# Changes to a minibinder against an Actinomycetota DNA lyase

The target was the DNA-(apurinic or apyrimidinic site) lyase from Actinomycetota, possibly a single domain of it.

Target sequence: MPAALRTALLGKKMVRFEAPYTDSILPQVGHTIEEVRNLDRSIEIIWDNGIVLNTRMKIASSWDVYRNGDTWRRDSAHADVLIDVQDWVAVCFNTPEIDVYHDFDPRRHPILGKLGPDLTHVDADIEEAVDRMMDYEERDETVAEVLLDQRVVRGVSNVFRCEILWACELHPWANIGTLKRAECRELLMLAQEMLQNADTSSNNLAIYGRQGKSCVRCGDVVKVNHHGEANRVLYWCVGCQTAHEPLVRPNFTPLYIERDANMGDSHPAAKQFMNEIISLRDVG

Starting binder sequence: SGDDDEEYNRRMFEIVKAEYDSLLASSKALRRKFAGDPEIADVLDEAIDELEEIKKDIGGYPWKELSYIIGKFINFIVNEIAKILANR

The predicted pose of the binder on its target:
């Protein structure tokens, strides 16, 4: 749907905006939509006056596009955003996390002032991001968790968190308090470069999803563990990601046990579940 | 149309809610079978968490909307697991 949304809205003058659960500034009628972005579970819509609408998409969420007068495919009781342009109406359904903000003065917009720089942008304020890393309150928190904290930086997916840590040879449990300012700057500059030159195809990933395979740099075996409070998976190389290794080792059992060659795509339960899920939808 | 539509919608909601509950139960069962596979477990945990959140207010969903939601979850689980397996 992002391509259809972009086609319908890009370059169009907005004639109506509705978002009943938003208490912030609103996009104003008569302004032109300059950009529609699909950013790792978020859809951003940007107007010519710097207003940004960010919708964080859940599994049940959608952006739909209809011609004026068409019957909607989803129930209007669950429509959270409406955008009318000439000939089209765009509707966001089941999206409880909606932010509207002006992207140029964090001191005037306290919600925006809490979010870190977006590293996918060439003009991201790296020194601001460095300041936020150096000022991070929990000094014993890991760099791995700090990279996913949107109050420090934006634009880092879990895939790129793993790739950045690998590129920096940084231990997955390295504490943020052990990094010097220059090391934070180098990390964030590399992260920005990687995100801006991103090719997200699996063919170009150095570490993500490669558990049980040889590290492309040192040949050691790639490991996988759950990491942090959100329990997100983290892929890493024990042989070369040794910078800032914690002196007190975590008391945990790795989730990854040396992989059986037959466990992956040939696992009977995976195939059975896919067939059952597909059949349930078809009955439907 | 008034009373007949209400009875039809009530009956359809019961059928679709049963399908929703079956999807949630199947997802939990599959999650247990994949306890040793953190990539697949992460996909199923995300789906299960959101299914449970929606369930808290499930009576506020018309049956057609709930049917749409079921389809989106099935597509999510299948597509994300397919991506994981393709990378192995």
């Amino acid at each position: 749907m992002p391509a259809a949304l972009r086609t319908a809205l890009l370059g169009k003058k907005m004639v109506r905006f509705e978002a009943p659960y938003t208490d912030s500034i609103l996009p104003q009628v008569g302004h032109t939509i300059e950009e529609v972005r699909n950013l790792d579970r978020s859809i951003e819509i940007i107007w010519d006056n710097g207003i940004v609408l960010n919708t964080r998409m859940k599994i049940a969420s959608s952006w739909d596009v209809y011609r004026n007068g068409d019957t909607w495919r989803r129930d209007s009781a669950h429509a959270d955003v409406l955008i009318d342009v000439q000939d089209w109406v765009a509707v966001c359904f089941n999206t409880p996390e909606i932010d509207v903000y002006h992207d140029f003065d964090p001191r005037r917009h306290p919600i925006l002032g809490k979010l870190g720089p977006d590293l996918t942008h060439v003009d991201a304020d790296i020194e601001e991001a460095v300041d936020r890393m150096m000022d991070y309150e929990e000094r014993d928190e890991t760099v791995a968790e700090v990279l996913l904290d949107q109050r420090v930086v934006r634009g880092v997916s879990n895939v790129f968190r793993c790739e950045i840590l690998w590129a920096c040879e940084l231990h997955p449990w390295a504490n943020i308090g052990t990094l010097k300012r220059a090391e934070c700057r180098e990390l964030l500059m590399l992260a920005q470069e990687m995100l801006q030159n991103a090719d997200t195809s699996s063919n170009n990933l150095a570490i993500y999803g490669r558990q049980g395979k040889s590290c492309v740099r040192c040949g050691d075996v790639v490991k996988v563990n759950h990491h942090g409070e959100a329990n997100r998976v983290l892929y890493w190389c024990v042989g070369c990601q040794t910078a800032h290794e914690p002196l007190v080792r975590p008391n945990f059992t790795p989730l990854y046990i040396e992989r059986d060659a037959n466990m992956g795509d040939s696992h009977p339960a995976a195939k059975q579940f896919m067939n059952e899920i597909i059949s349930l939808r078809d009955v439907g | 149309s008034g009373d007949d539509d209400e009875e039809y919608n009530r009956r359809m909601f019961e059928i679709v809610k049963a399908e929703y509950d079956s999807l949630l139960a199947s997802s939990k069962a599959l999650r247990r079978k994949f306890a040793g596979d953190p990539e697949i477990a992460d996909v199923l945990d995300e789906a299960i968490d959101e299914l449970e959140e929606i369930k808290k207010d499930i009576g506020g969903y018309p049956w057609k909307e709930l049917s749409y939601i079921i389809g989106k979850f099935i597509n999510f689980i299948v597509n994300e697991i397919a991506k994981i397996l393709a990378n192995r």

All structures and binding effects here were computed rather than measured, and may be mistaken.

## The target's Phe273 helix and its Ala60 and Arg74 loops

The binder carrying Leu30→Phe + Lys72→Leu far outperformed the starting design in predicted binding. In binder helix 1, Leu30 had rested against target Phe273, and the larger Phe30 kept that contact while also reaching target Glu276. In binder helix 3, Lys72 had lain against target Ala60 and hydrogen-bonded to the backbone of target Ser61, whereas Leu72 kept only the alanine contact. The binder also shifted, bringing its Phe73 onto target Ala60 and trading its Glu65 hydrogen bond to target Asn94 for one to target His78.

An aromatic partner for a phenylalanine and an uncharged neighbour for an alanine both made chemical sense, but neither change was tested alone, so the credit could not be divided. Both were carried forward as the baseline.

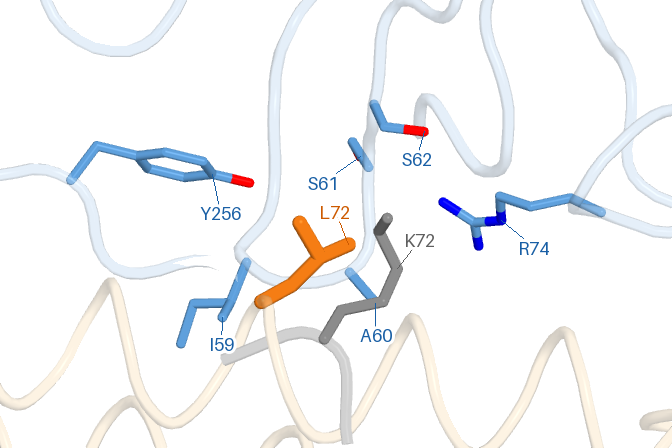
Lys72→Leu, with the old side chain in gray, the new one in orange, and target residues including Ile59, Ala60 and Ser61 in blue. The close-ups each come from a single predicted structure, whose polar contacts are dashed; the text counts only contacts that most of the models share.

The next change was Glu65→Val, which badly hurt predicted binding. Glu65, in binder helix 3, had formed a salt bridge with target Arg74 and hydrogen bonds to target His78 and the backbone of target Asp75. The valine design could not be placed on the target with any certainty, so its contacts were unknown. A short hydrocarbon side chain can supply none of those polar interactions, which probably explained the loss. Glu65 stayed.

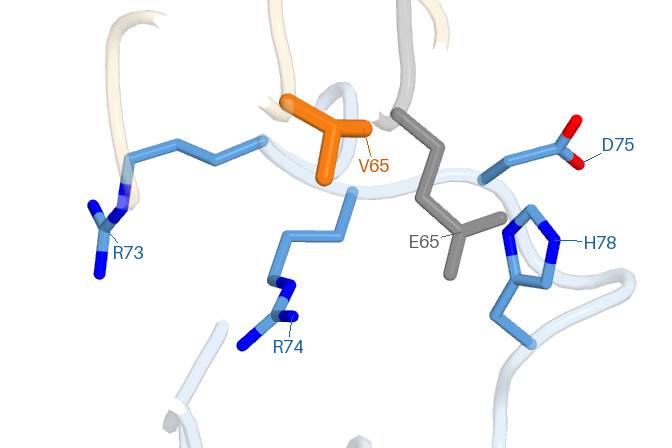
Glu65→Val, with target Arg73, Arg74, Asp75 and His78.

Glu50→Arg pushed modelled binding sharply downward. From binder helix 2, Glu50 had sat against target Lys58 and Ile59 and hydrogen-bonded to the target backbone at Ile59 and Ala60. Arginine still touched the same pair and bonded to the target backbone at Ile59 and Asn94, but it lost the Ala60 bond and put a positive charge beside target Lys58. Repulsion may have contributed, as may the loss of a carboxylate well suited to accepting hydrogen bonds from backbone amides. The change was dropped.

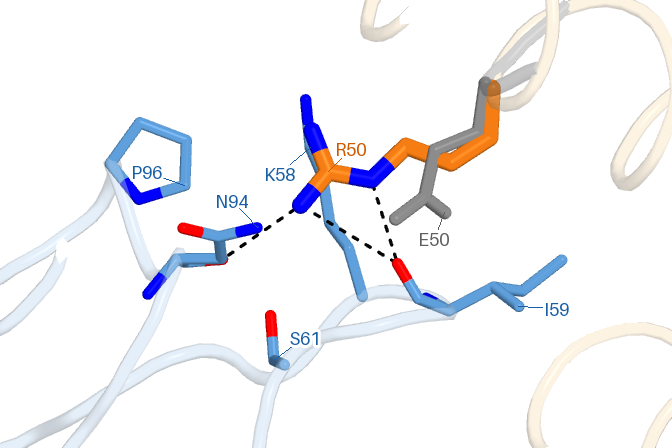
Glu50→Arg near target Lys58, Ile59 and Asn94, with the old binder laid onto the new pose.

## Binder helix 1 and the middle of helix 3

Relative to the baseline, Ser27→Glu was predicted to be about neutral for binding. Ser27, in binder helix 1, had only grazed target Phe273, and the glutamate found no lasting partner. The binder moved so that its Phe76 met target Arg41, without evident benefit. Position 27 seemed to contribute little with either side chain, and the serine was retained.

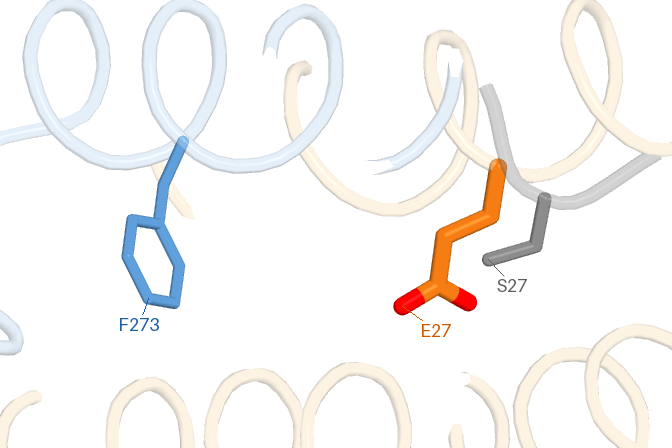
Ser27→Glu, with target Phe273.

Against the same baseline, Phe73→Leu greatly lowered computed affinity. Phe73, in binder helix 3, had covered both Ile59 and Ala60 of the target. Leucine reached only Ile59, and the binder adopted a different orientation. Since leucine is also hydrophobic, the result suggested that this target loop needed the breadth and flat shape of the ring as well. The phenylalanine stayed.

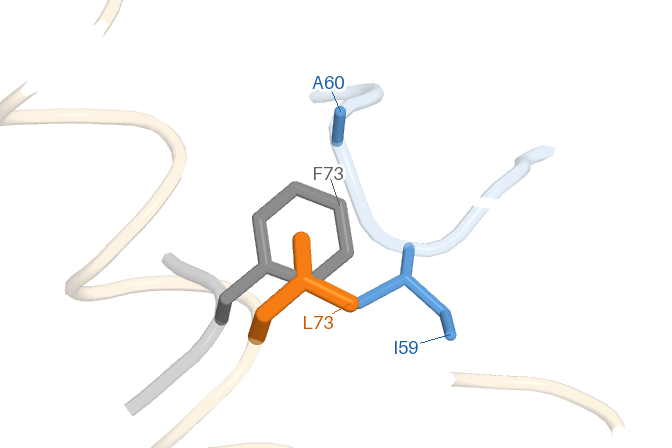
Phe73→Leu, with target Ile59 and Ala60.

The design carrying Ser26→Thr roughly matched the baseline in predicted binding. Ser26, in binder helix 1, had touched target Ile277 and Leu280. After a shift of the binder, threonine merely brushed target Met274, and binder Ile74 lost its own contact with that methionine. These losses had little apparent cost, suggesting that the contacts of this small residue were dispensable. The change was not kept.

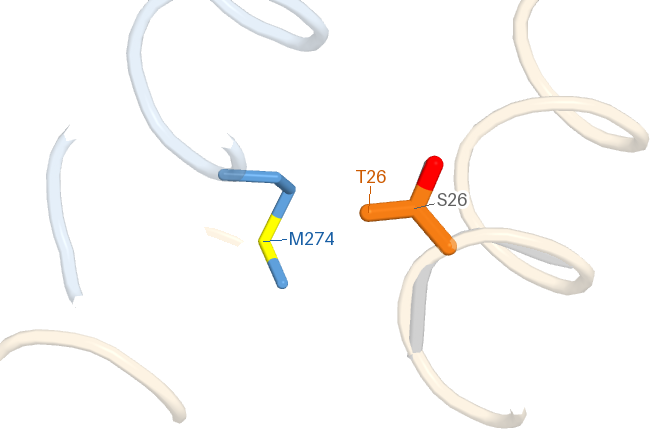
Ser26→Thr near target Met274, with the old binder laid onto the new pose.

Next came Phe34→Tyr + Leu44→Met, which left expected binding essentially unchanged. In binder helix 1, Phe34 had made only glancing contact with target Gln272, while tyrosine settled against target Leu280. Position 44, in binder helix 2, had no consistent contact as either leucine or methionine. Elsewhere, binder Phe30 and Ile81 gained target Ile277, and binder Ile74 lost target Met274. This rearranged packing along the target helix brought no net advantage, and neither change was carried forward.

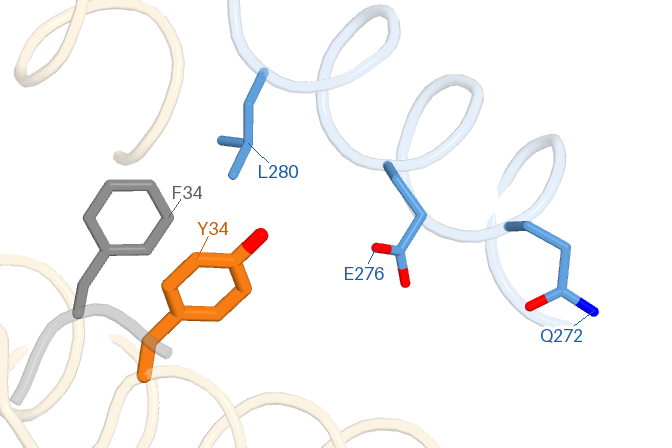
Phe34→Tyr, with target Gln272, Glu276 and Leu280.

Asn75→Pro moved predicted binding in neither direction to any real degree. In the baseline, binder Asn75 had leaned on target Tyr256, whereas proline held no persistent contact. Proline lacks a backbone amide hydrogen and usually strains a helix, so a penalty within helix 3 would have been unsurprising. The contacts did not explain its absence. The baseline kept asparagine.

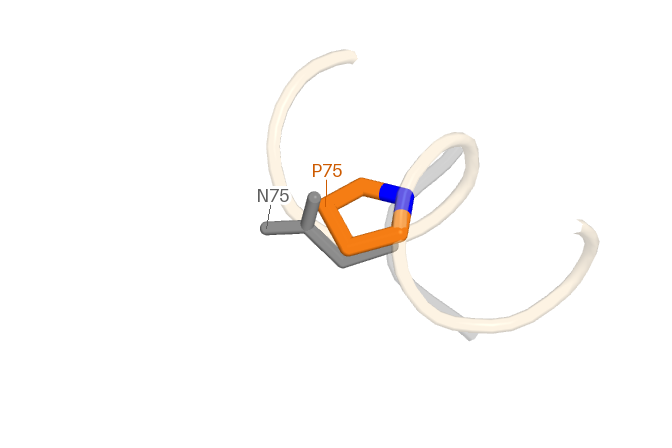
Asn75→Pro, with the old binder laid onto the new pose and no target residue close enough to draw.

## The start of binder helix 3, beside target Arg73

Lys64→Tyr was predicted to benefit binding relative to the baseline. Binder Lys64 had scarcely reached target Arg73, but tyrosine lay against both Arg73 and Arg74 of the target. An aromatic ring can rest along an arginine side chain without the like charge that lysine brings, a plausible reason for the gain. The accompanying shift also brought binder Ile74 onto target Ile277. This design became the baseline, carrying Tyr64 along with Phe30 and Leu72.

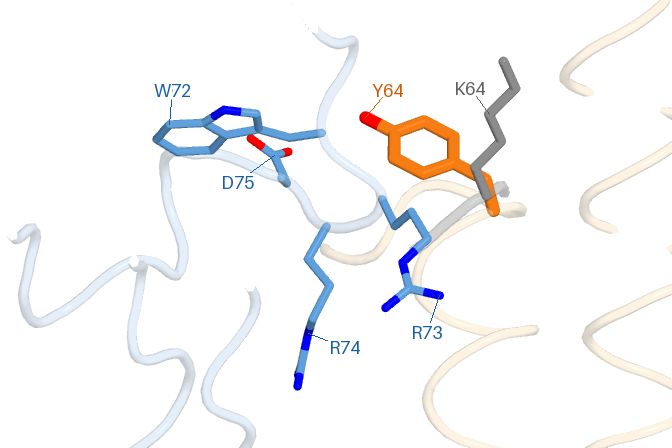
Lys64→Tyr, with target Trp72, Arg73, Arg74 and Asp75.

From this new baseline, Tyr64→Glu lowered modelled affinity. The binder's packing against target Arg73 and Arg74 gave way to a faint touch on Arg73, and no salt bridge formed despite the opposite charges. Lysine and glutamate had now both fared worse than tyrosine, which suggested that ring packing mattered more here than charge of either sign. Tyr64 stayed.

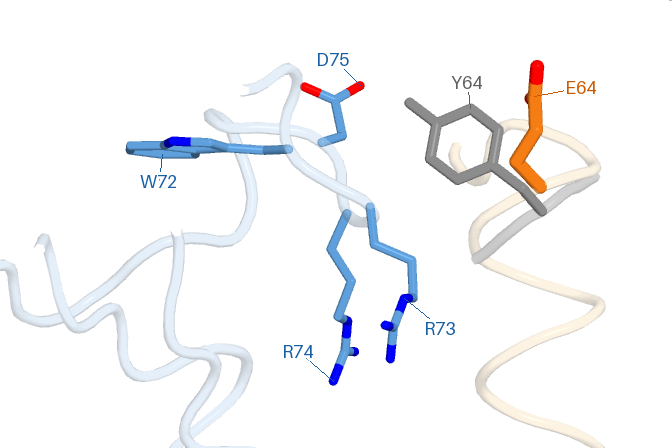
Tyr64→Glu, with target Trp72, Arg73, Arg74 and Asp75.

## Around target Ile59 and the edges of the interface

The binder carrying Glu19→Trp + Glu46→Trp fell far below the baseline in predicted binding. Glu19, in binder helix 1, had formed a salt bridge with target Arg281, and its replacement lay against target Pro268 instead. Glu46, in binder helix 2, had formed a salt bridge with target Arg41 and touched target Ile59. Tryptophan there contacted both residues but offered no charge.

As the binder shifted, its Glu50 lost the hydrogen bond to the backbone of target Ala60, and its Tyr64 left the two target arginines for target Asp75. Lost salt bridges and added bulk were both plausible causes, though the harm could not be assigned to either change alone. Both were dropped.

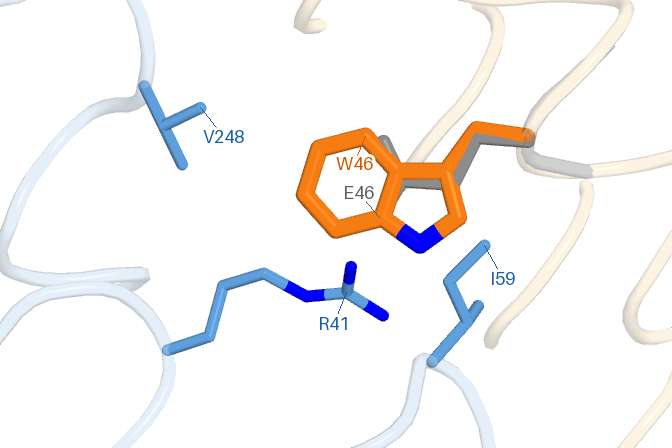
Glu46→Trp near target Arg41, Ile59 and Val248, with the old binder laid onto the new pose.

The following design, Ile69→Trp + Leu85→Met, severely hurt computed binding. Both positions lay in binder helix 3, where Ile69 had contacted target Ala60 and Leu85 had contacted target His267. No reliable arrangement of the complex emerged, leaving no new contacts to interpret. Tryptophan may have been too large for the space beside target Ala60, already shared with binder Leu72 and Phe73, but an effect of the methionine could not be excluded. Neither change was kept.

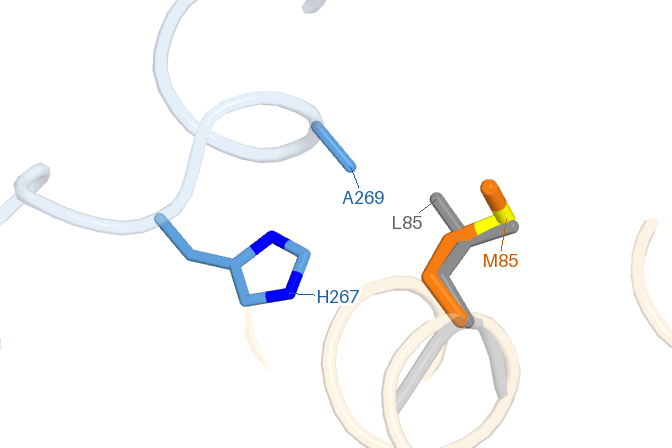
Leu85→Met near target His267 and Ala269, with the variant laid onto the earlier design's pose.

Ala47→Val left predicted binding about where it was. Both side chains at this position in binder helix 2 only skimmed target Ile59. With the binder repositioned, its Phe34 gained target His267 and Ala270, and its Leu44 gained target Phe273. Meanwhile, the salt bridge from binder Glu19 to target Arg281 disappeared, as did packing by binder Ser22 and Val78. The gains and losses may have cancelled, and the alanine was retained.

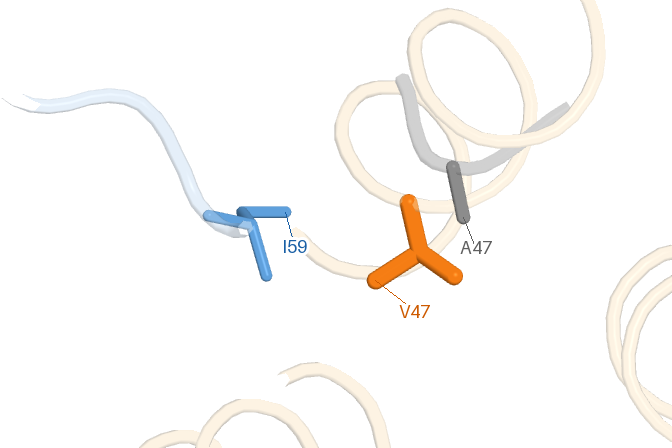
Ala47→Val, with target Ile59.

Glu50→Leu was predicted to be highly detrimental to binding relative to the baseline. Leucine kept the contact with target Ile59 but lost target Lys58 and the hydrogen bonds to the target backbone at Ile59 and Ala60, and the binder sat differently on the target. Because a neutral residue also fared badly, repulsion of the kind suspected for arginine could not by itself explain this position. The common factor appeared to be the loss of the carboxylate and its grip on the loop backbone. Glu50 stayed.

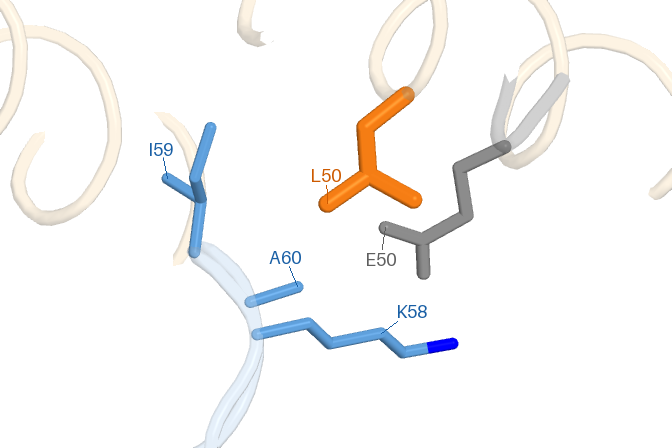
Glu50→Leu, with target Lys58, Ile59 and Ala60.

Gly60→Glu kept expected affinity near the baseline. In the binder loop leading into helix 3, glycine and glutamate alike made only marginal contact with target His78. The added side chain found no new partner, and the change was not adopted.

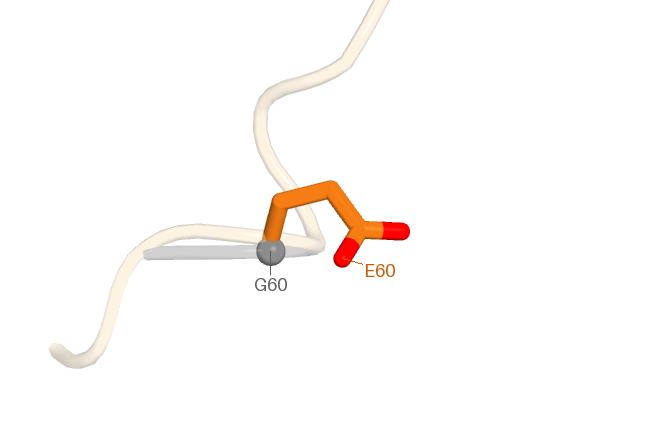
Gly60→Glu, with no target residue close enough to draw.

## The interface as a whole

The best design carried Leu30→Phe + Lys64→Tyr + Lys72→Leu. Its predicted binding was far better than that of the starting binder, and its interface was modelled with confidence.

Final binder sequence: SGDDDEEYNRRMFEIVKAEYDSLLASSKAFRRKFAGDPEIADVLDEAIDELEEIKKDIGGYPWYELSYIIGLFINFIVNEIAKILANR

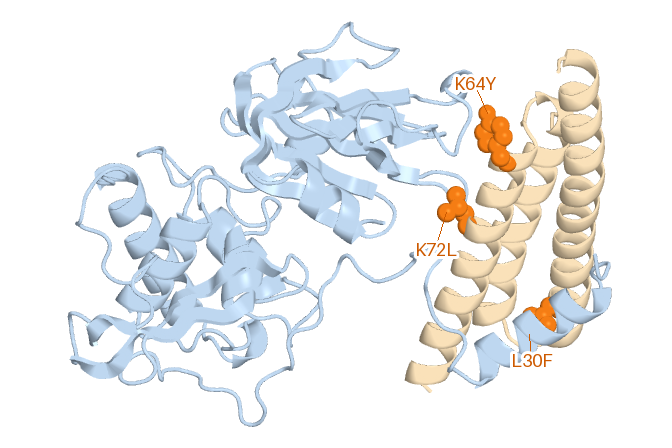
The whole final complex, with the target in pale blue, the binder in pale orange, and the side chains that differ from the start as orange spheres.

At the target's Lys58–Ala60 loop, the predictions favored backbone hydrogen bonds from binder Glu50, with the ring of binder Phe73 over target Ile59 and Ala60. Binder Ile69, Leu72 and Phe76 completed the hydrophobic cover. At the target's Arg73–His78 stretch, they favored glutamate at binder position 65 for a salt bridge and hydrogen bonds, and tyrosine at position 64 to lie along the arginines. Binder Tyr68 also lay there, although it was never varied.

Along the target helix around Phe273, the favored design presented hydrophobic Leu23, Phe30, Ile74, Ile77 and Val78, with the benefit of Phe30 seen only together with Leu72. It also kept acidic residues at binder positions 19 and 46, facing target Arg281 and Arg41 respectively. The changes tried at binder positions 26, 27, 34, 44, 47, 60 and 75 made little difference.

The predictions argued against removing the carboxylates at binder positions 50 and 65, shrinking the ring at 73 to leucine, or placing a charged residue at 64. With less certainty, because those changes came in pairs, they also argued against crowding tryptophan beside target Ile59 and Ala60.